The target is a CopC domain-containing protein from Caulobacterales, possibly a single domain of it, and the binder is an antibody Fv.

Target sequence: MPIKIKTQRTGRAVLMSVGLLCASFAMAQAHTMERAVSIASNAVLQTAPETFTVSYVHPARFGSVQLRTATGETVPIRYQPPANATTTFTIPLPKLAPDSYRLTWRVIAEDGHVMTGNVTFTIARR

Starting design: VH: QVQLVQSGAELKKPGSSVKVSCKASGYTFTGSSINWVKQAPGQGLEWIGRIDPYDGNTHYNQDFKDKATLTVDKSTNTAYMELSSLRSEDTAVYYCARGSYGNFVDWGQGTLVTVSS VL: DIQMTQSPSTLSASVGDRVTITCKASENIGLFLSWYQQKPGKAPKLLIYGASSLQTGVPSRFSGSGSGTDFTLTISSLQPDDFATYYCGQAFNESLTFGQGTKVEVK

In silico complex, binder last:
């Protein structure tokens, strides 16, 4: 699954296309775009993904991840994150049945600030 | 090598205030948070708060938000903790520590503050 | 606040023993757990971060395990330098807390 990056700027996006490969500086100035995820929130997927990837502009250490079904049942995840701070976390997912899921994770920045993320997605029955 | 050198022991009367210093060397001062930890005699560790020397931003344990004030002086690479309205239960060793990703990787030697009438 | 409970409070051991100390969090803290060692009159020293990662310069006889609510510090073969008090600490939220400590003393 490729990492999907959302850019929500209008009007000024024309100027930002020039800074494309220095986008880390531009994305750092647009805090709503400081991270990228491999499964967009509210996505409807035809096949169960094997992994979830989240990337940050600055290195962080991994803290926790939790996956829940639509009815609130916890789905176990076995993940051995990097010991050192890194910008990218690739979390293995168990074999997921058709259902709606909420994935929540936490990482910690160097200054001690805890960053929480979440996505919801659905695996279609077919 | 990283060093955090704290000011010396203080003997204070109830109702007064004290300012403990923590001079940092051996690393980029503005690159790590400075945390303060209380250890009362014979007791465990209690986090007071942290300050980011880059911009002076602070975060406090709610139990200390009306007791402690954290500041830094970037020109001398020194962090300070001021304790106000001292009472006997403020008697403790106070440590400064360098924070990295929520862990305290280097510690000062501690400053004993004794509050007695 | 997240409460951290250590067991045992005091442990008597001999050089060469395998020592195990546990730390239980009142709620799921993921891997936001560290272990510190403190000797009398000295500042604490970081041993383990991220529940299981060994800090630079810490002997390999120290190891950490666990995630979520239950964590363990293990000393595989106790040395004379290891008689000390051990604390766990959590950094899961903006209100850091420590366990009450476990004193490891000579038998």
């Amino acid at each position: 699954m490729p990492i999907k990056i959302k850019t929500q700027r209008t009007g000024r996006a024309v100027l930002m296309s020039v800074g494309l490969l220095c986008a880390s500086f531009a994305m750092a100035q647009a805090h709503t775009m400081e991270r990228a995820v491999s499964i967009a929130s509210n996505a409807v997927l035809q096949t169960a993904p094997e992994t979830f990837t989240v990337s940050y502009v600055h290195p962080a250490r991994f803290g926790s991840v939790q996956l829940r079904t639509a009815t609130g049942e916890t789905v176990p995840i076995r993940y051995q994150p990097p010991a050192n701070a890194t910008t990218t976390f690739t979390i293995p997912l168990p074999k997921l049945a058709p259902d709606s899921y909420r994935l929540t994770w936490r990482v910690i920045a160097e200054d001690g600030h805890v960053m929480t993320g979440n996505v919801t997605f659905t695996i279609a029955r077919r | 090598q990283v060093q955090l050198v704290q000011s010396g022991a203080e003997l204070k009367k109830p109702g007064s205030s004290v300012k403990v210093s923590c001079k940092a060397s051996g690393y980029t001062f503005t690159g790590s948070s400075i945390n303060w930890v209380k250890q009362a005699p014979g007791q465990g560790l209690e986090w007071i708060g942290r300050i980011d020397p880059y911009d002076g931003n602070t975060h406090y344990n709610q139990d200390f938000k009306d007791k402690a004030t954290l500041t830094v002086d970037k020109s001398t690479n020194t962090a300070y903790m001021e304790l106000s309205s001292l009472r006997s239960e403020d008697t403790a060793v106070y440590y400064c520590a360098r924070g990295s990703y929520g862990n305290f990787v280097d510690w000062g030697q501690g400053t004993l503050v004794t509050v007695s009438s | 606040d997240i409460q951290m409970t250590q067991s045992p409070s005091t442990l008597s051991a001999s050089v060469g023993d395998r020592v195990t100390i546990t730390c239980k969090a009142s709620e799921n803290i993921g891997l936001f757990l560290s272990w510190y060692q403190q000797k009398p009159g000295k500042a604490p020293k970081l041993l383990i971060y991220g529940a299981s990662s060994l800090q630079t310069g810490v002997p390999s006889r120290f190891s950490g395990s666990g995630s979520g609510t239950d964590f363990t510090l293990t000393i595989s073969s106790l040395q004379p330098d290891d008689f000390a008090t051990y604390y766990c600490g959590q950094a899961f939220n903006e209100s850091l807390t420590f366990g009450q400590g476990t004193k490891v003393e000579v038998k």

Numbering runs sequentially along each chain. H: and L: mark the antibody's heavy and light chains, and residues without a prefix belong to the target. Every structure and binding change here is a computational prediction, not an observation.

The antibody sits across the target's strands Ala60–Ser64 and Arg106–Ala109 and the turn at Glu110 and Asp111. CDR-H3 places H:Tyr101 between Arg61 and Ile108, while in CDR-H2, H:Arg50 hydrogen-bonds to the Asp111 backbone. The light chain meets Gly63, Arg106 and their neighbours through L:Leu31, L:Phe32 and L:Phe92. Each mutant is compared with the parent sequence, meaning the best design up to that point.

We begin with H:Tyr101→Leu. The tyrosine lies against Ala60, Arg61, Ala85, Ile108, Ala109 and Glu110, and shares a backbone hydrogen bond with Glu110. By the model's reckoning, the mutant is a far weaker binder than the parent sequence, with no reliable placement on the target. Leucine is hydrophobic too, but probably lacks the reach and flat face to cover this patch.

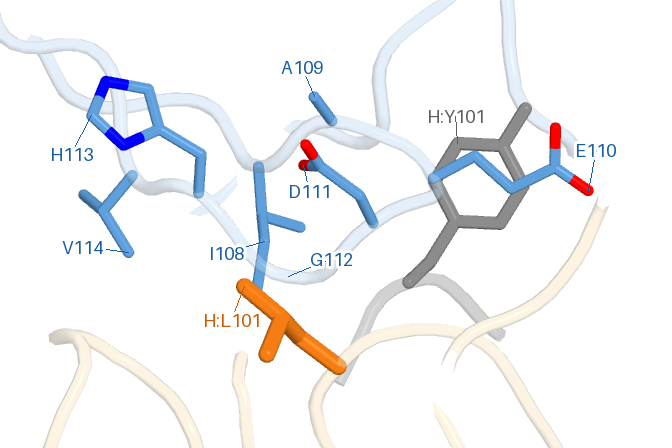
H:Tyr101→Leu near Ile108, Ala109 and Glu110, with the old side chain gray, the new one orange and target residues blue. Here and below, any dashes link polar atoms that lie close in one sampled model; the text counts only contacts that most of the models share.

The next mutant combines H:Asp52→Arg with H:Tyr101→Phe. The aspartate sits close to the like-charged Asp111, and the tyrosine covers the patch just described. Per the model, the pair probably enhances recognition of the target, and it becomes the parent sequence. H:Arg52 forms a salt bridge with Asp111, H:Phe101 keeps the tyrosine's contacts, and L:Glu94 gains a hydrogen bond to the Val114 backbone. Turning repulsion into attraction is a plausible cause, though neither mutation is tested alone. The tyrosine hydroxyl appears dispensable.

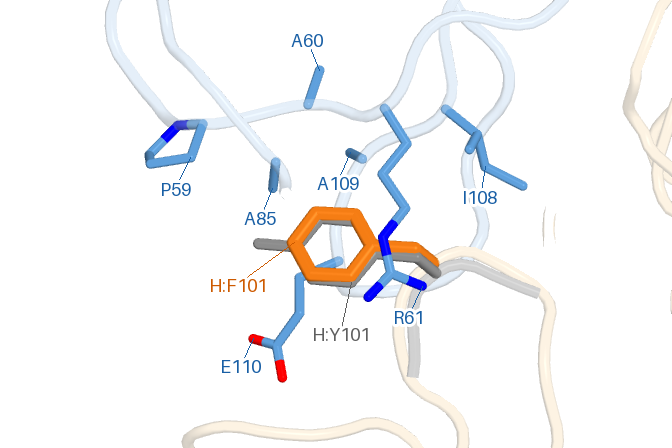
H:Tyr101→Phe among Ala60, Arg61, Ala85, Ile108 and Glu110.

Now take L:Gly30→His with L:Asn93→Leu. The glycine only grazes Gly63 and Ser64, and the asparagine only grazes Arg106. When both are applied, binding should persist about unchanged, so the parent sequence stays. L:His30 hydrogen-bonds to Ser64 and leans on Arg106, while L:Leu93 finds no lasting partner. Elsewhere, packing against Val114 and Gly63 appears, but some against Pro81 and Asp111 goes, as does the backbone hydrogen bond between L:Phe92 and Arg106. Gains and losses may simply cancel.

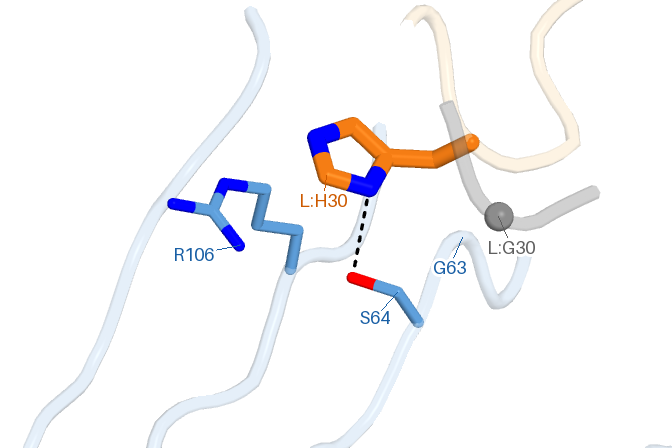
L:Gly30→His beside Gly63, Ser64 and Arg106.

H:Phe101→Leu is paired with L:Phe92→Met, replacing the ring between Arg61 and Ile108 and the ring resting on Arg106. What this does to predicted binding is weaken it sharply, leaving no trustworthy complex. Leucine at H:101 was already enough for such a loss, so we learn little about the methionine.

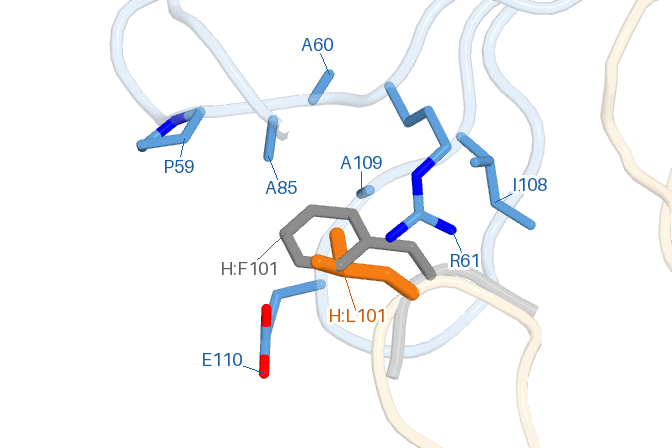
H:Phe101→Leu with Ala60, Arg61, Ile108 and Glu110.

H:Phe101→Ile comes with L:Tyr49→Leu, a framework mutation. Both original rings touch Arg61. By the model's reckoning, this mutant binds much more weakly, and its position is uncertain. Aromatic faces suit the flat guanidinium group and long stem of arginine, so losing either ring could matter.

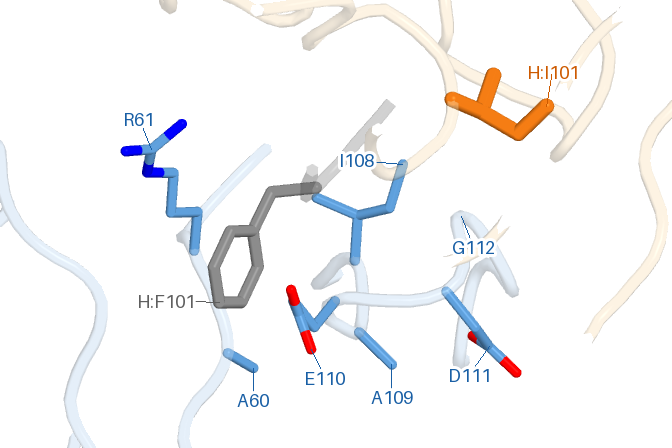
H:Phe101→Ile near Ala60, Arg61, Ile108 and Glu110.

Consider H:Phe101→Leu together with L:Leu31→Phe. Across the interface from the H:Phe101 patch, L:Leu31 touches Pro81 and shares a backbone hydrogen bond with Gly63. Per the model, the pair probably impairs recognition severely, and no dependable arrangement emerges. A new ring at L:31 does not make up for the one removed at H:101, and its own effect remains unknown.

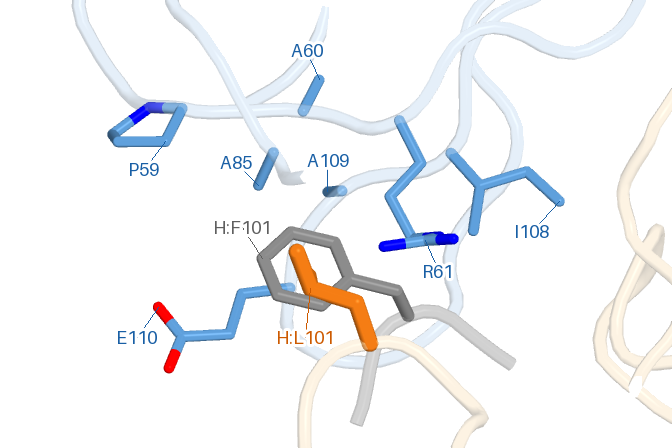
H:Phe101→Leu amid Ala60, Arg61, Ala85 and Ile108.

The following mutant carries H:Gly102→Glu and L:Phe32→Trp. The glycine lightly brushes Ile108 and Gly112, while the phenylalanine nestles against Gly63, Arg106, Val107 and Ile108. When these are applied, contact with the target should weaken greatly, and the model cannot settle on a binding mode. Both add bulk near Ile108, so crowding is plausible, but we cannot say which is responsible.

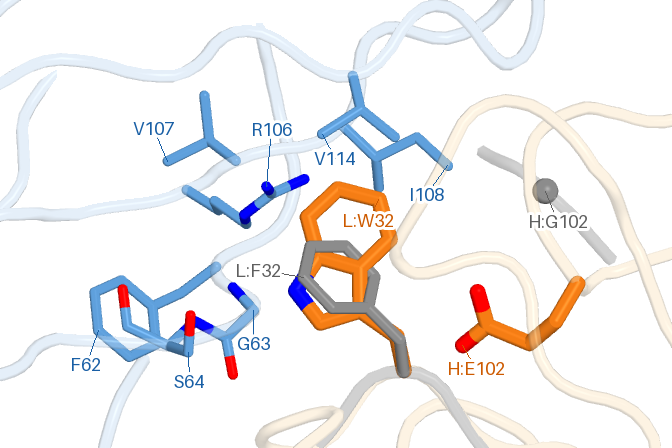
L:Phe32→Trp and H:Gly102→Glu near Gly63, Arg106, Val107 and Ile108.

H:Asn103→Glu is combined with L:Phe32→Ala. The asparagine makes only glancing contact with Arg61, whereas the phenylalanine bridges the two strands. What the pair does to computed binding is weaken it drastically, with no convincing fit. Alanine would leave a gap where the ring was, and any attraction between glutamate and Arg61 fails to compensate. The glutamate could also be harmful itself.

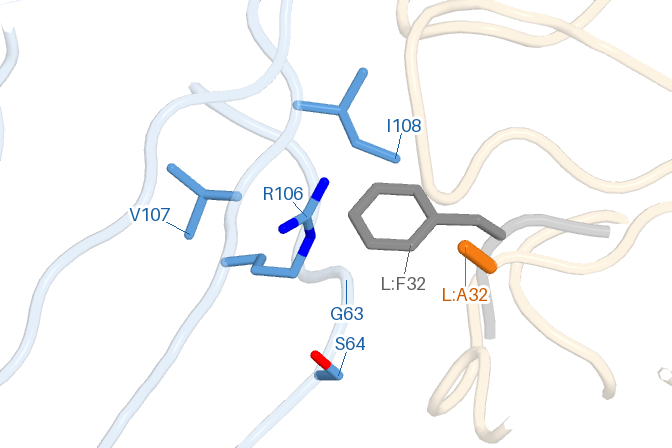
L:Phe32→Ala beside Gly63, Arg106, Val107 and Ile108.

With H:Gly102→Gln and L:Phe32→Asp, polar side chains replace the glycine by Gly112 and the ring against Val107 and Ile108. By the model's reckoning, the mutant is a far weaker binder, lacking any well-defined placement. Burying a carboxylate on a largely nonpolar surface is costly, and glutamine may not fit at H:102. Either could explain the result.

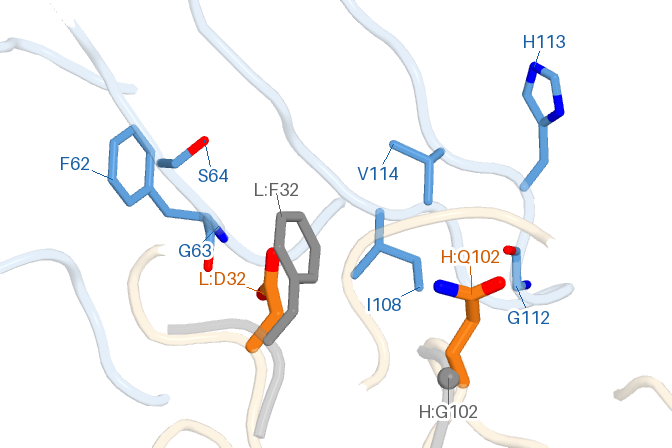
L:Phe32→Asp and H:Gly102→Gln near Gly63, Ile108 and Gly112.

H:Phe101→Val alone changes the side chain that reaches from Ala60 and Arg61 to Glu110. Per the model, it probably impairs recognition profoundly, and the docking is unreliable. Valine is shorter still than leucine. Every aliphatic residue tried here accompanies a large predicted loss, which suggests that the patch needs a ring and not just hydrophobicity.

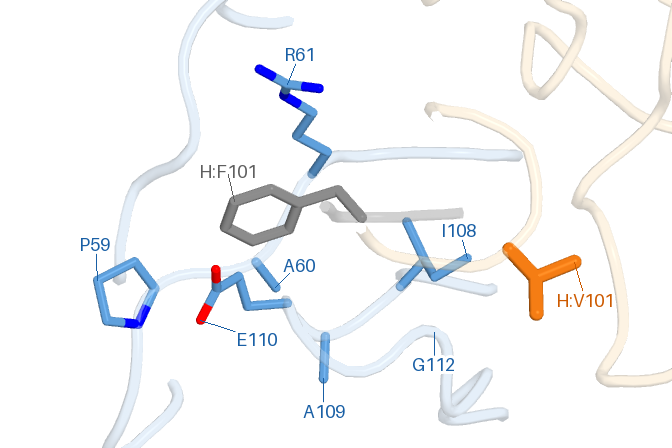
H:Phe101→Val with Ala60, Arg61, Ile108 and Glu110.

Next come H:Ser33→Asn and L:Phe92→Trp. The serine touches Asp111, and the phenylalanine lies on Arg106, to which it also makes a backbone hydrogen bond. When both are applied, contact with the target should strengthen, and this mutant becomes the parent sequence. H:Asn33 adds a hydrogen bond to the Asp111 backbone, while L:Trp92 keeps the Arg106 contacts and extends to Ser64. L:Glu94 now meets Gly112, although H:Arg52 no longer packs against Asp111. The amide's longer reach and the broader ring may both contribute.

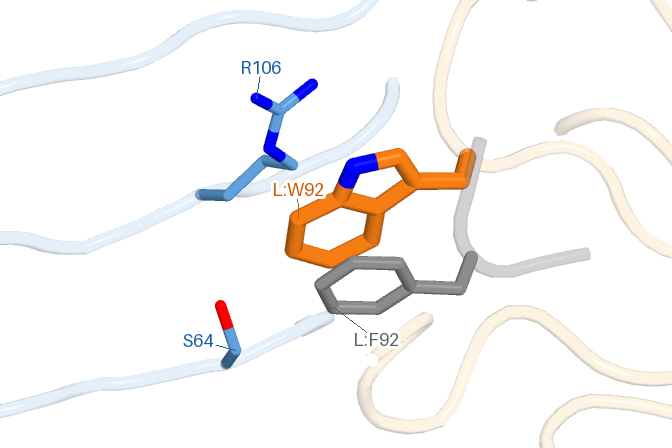
L:Phe92→Trp beside Ser64 and Arg106.

H:Asn103→Tyr replaces a residue that just skims Arg61. What it does to predicted binding is weaken it greatly, leaving no credible complex. The old contacts do not explain so large an effect. Perhaps the asparagine helps shape CDR-H3, which would also fit the earlier glutamate mutant.

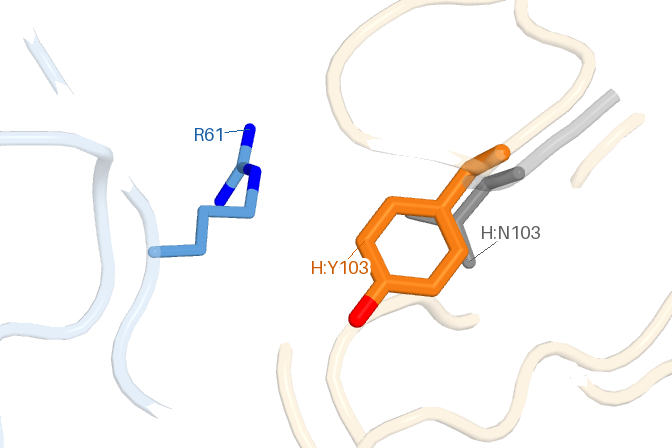
H:Asn103→Tyr next to Arg61.

L:Ala91→Tyr alters a residue in faint contact with Ile108 and Val114. By the model's reckoning, the mutant is a stronger binder, and it takes over as the parent sequence. The new ring settles against Ile108, probably filling space that alanine left empty. Because the mutation comes alone, we can credit it with the gain.

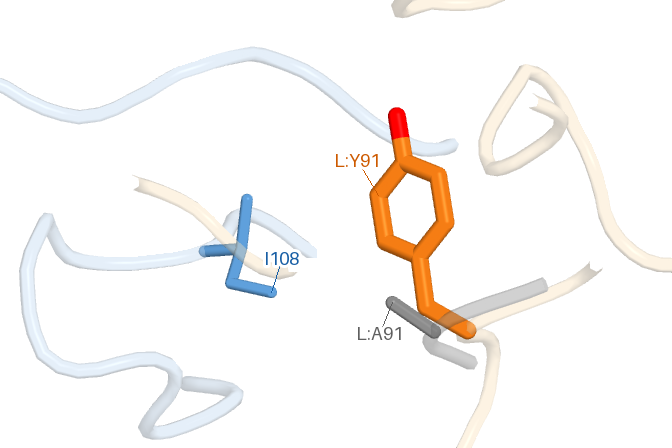
L:Ala91→Tyr beside Ile108.

Now H:Gly102→Tyr joins L:Leu31→Ile. The glycine lies just within reach of Ile108 and Gly112, and the leucine touches Pro81 and Gly63, with its backbone hydrogen bond to the latter. Per the model, the pair probably impairs recognition badly, and no clear orientation is found. Tyrosine may be too large for H:102, and isoleucine's branching could disturb the backbone pairing, but the effects are not separated.

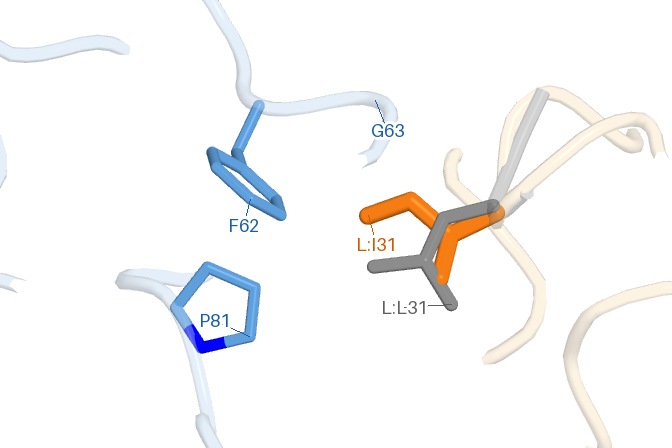
L:Leu31→Ile near Phe62, Gly63 and Pro81.

L:Ser53→Gly accompanies L:Tyr91→Glu. The serine is at the fringe of Ala83, and the tyrosine covers Ile108. When these are applied, contact with the target should weaken markedly, with no secure placement. Setting a charge against hydrophobic Ile108 is the likelier cause, though the glycine is not tested separately.

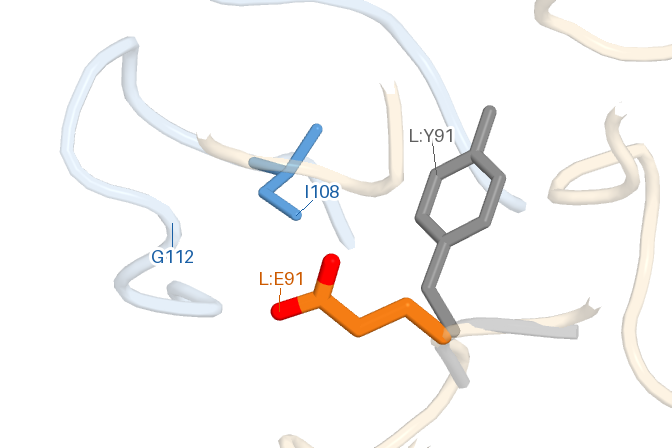
L:Tyr91→Glu near Ile108 and Gly112.

H:Gly102→Phe, on its own, puts a ring where glycine scarcely meets Ile108 and Gly112. What it does to modelled binding is weaken it steeply, and the complex is again uncertain. Acidic, polar and aromatic replacements at H:102 all coincide with large losses, and this one needs no second mutation. The likely reason is a lack of room, or a loop conformation that depends on glycine.

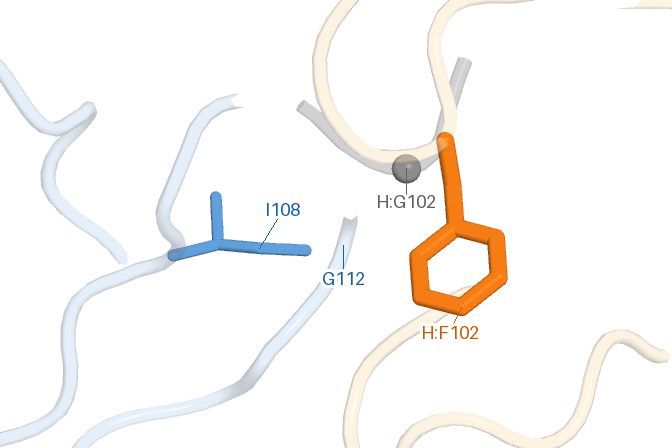
H:Gly102→Phe near Ile108 and Gly112.

The best design overall therefore carries H:Ser33→Asn, H:Asp52→Arg, H:Tyr101→Phe, L:Ala91→Tyr and L:Phe92→Trp. It is predicted to bind far better than the start, with a confidently modelled interface.

Final design: VH: QVQLVQSGAELKKPGSSVKVSCKASGYTFTGSNINWVKQAPGQGLEWIGRIRPYDGNTHYNQDFKDKATLTVDKSTNTAYMELSSLRSEDTAVYYCARGSFGNFVDWGQGTLVTVSS VL: DIQMTQSPSTLSASVGDRVTITCKASENIGLFLSWYQQKPGKAPKLLIYGASSLQTGVPSRFSGSGSGTDFTLTISSLQPDDFATYYCGQYWNESLTFGQGTKVEVK

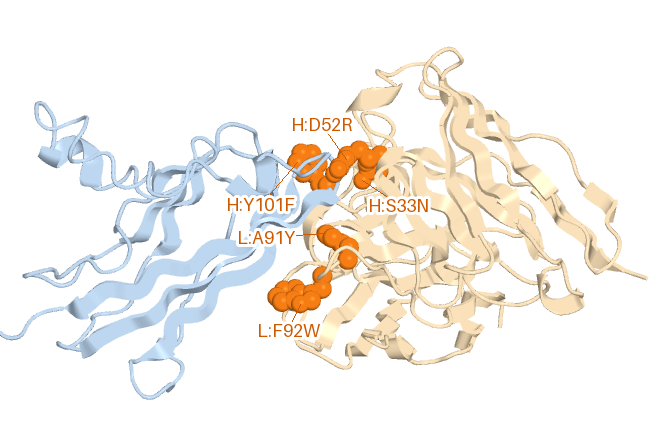
The whole final complex, with the target pale blue, the binder pale orange and the side chains that differ from the start as orange spheres.

What does this target want from a binder? The predictions favor aromatic cover over its strands. The clearest case is H:101, where phenylalanine or tyrosine spans the patch around Arg61 and Ile108, and tyrosine at L:91 adds to the cover on Ile108. The best design also has L:Trp92 on Ser64 and Arg106, L:Phe32 between the strands and L:Tyr49 on Arg61, although changes at these positions were only tried in pairs.

Around the rings, the predictions favor hydrogen bonds to the target's backbone: L:Leu31 to Gly63, H:Phe101 to Glu110, H:Asn33 to Asp111 and L:Glu94 to Val114, with L:Glu94 also bonding to His113. Arginine at H:52 appears to suit the vicinity of Asp111 better than aspartate, though its salt bridge is not among the final design's main contacts.

They disfavor aliphatic residues at H:101, bulk at H:102 or H:103 and, less certainly, acidic side chains against Ile108. Light contact alone does not mean there is room to grow: L:Ala91 gives way to a ring with a predicted gain, whereas H:Gly102 and H:Asn103 are best kept.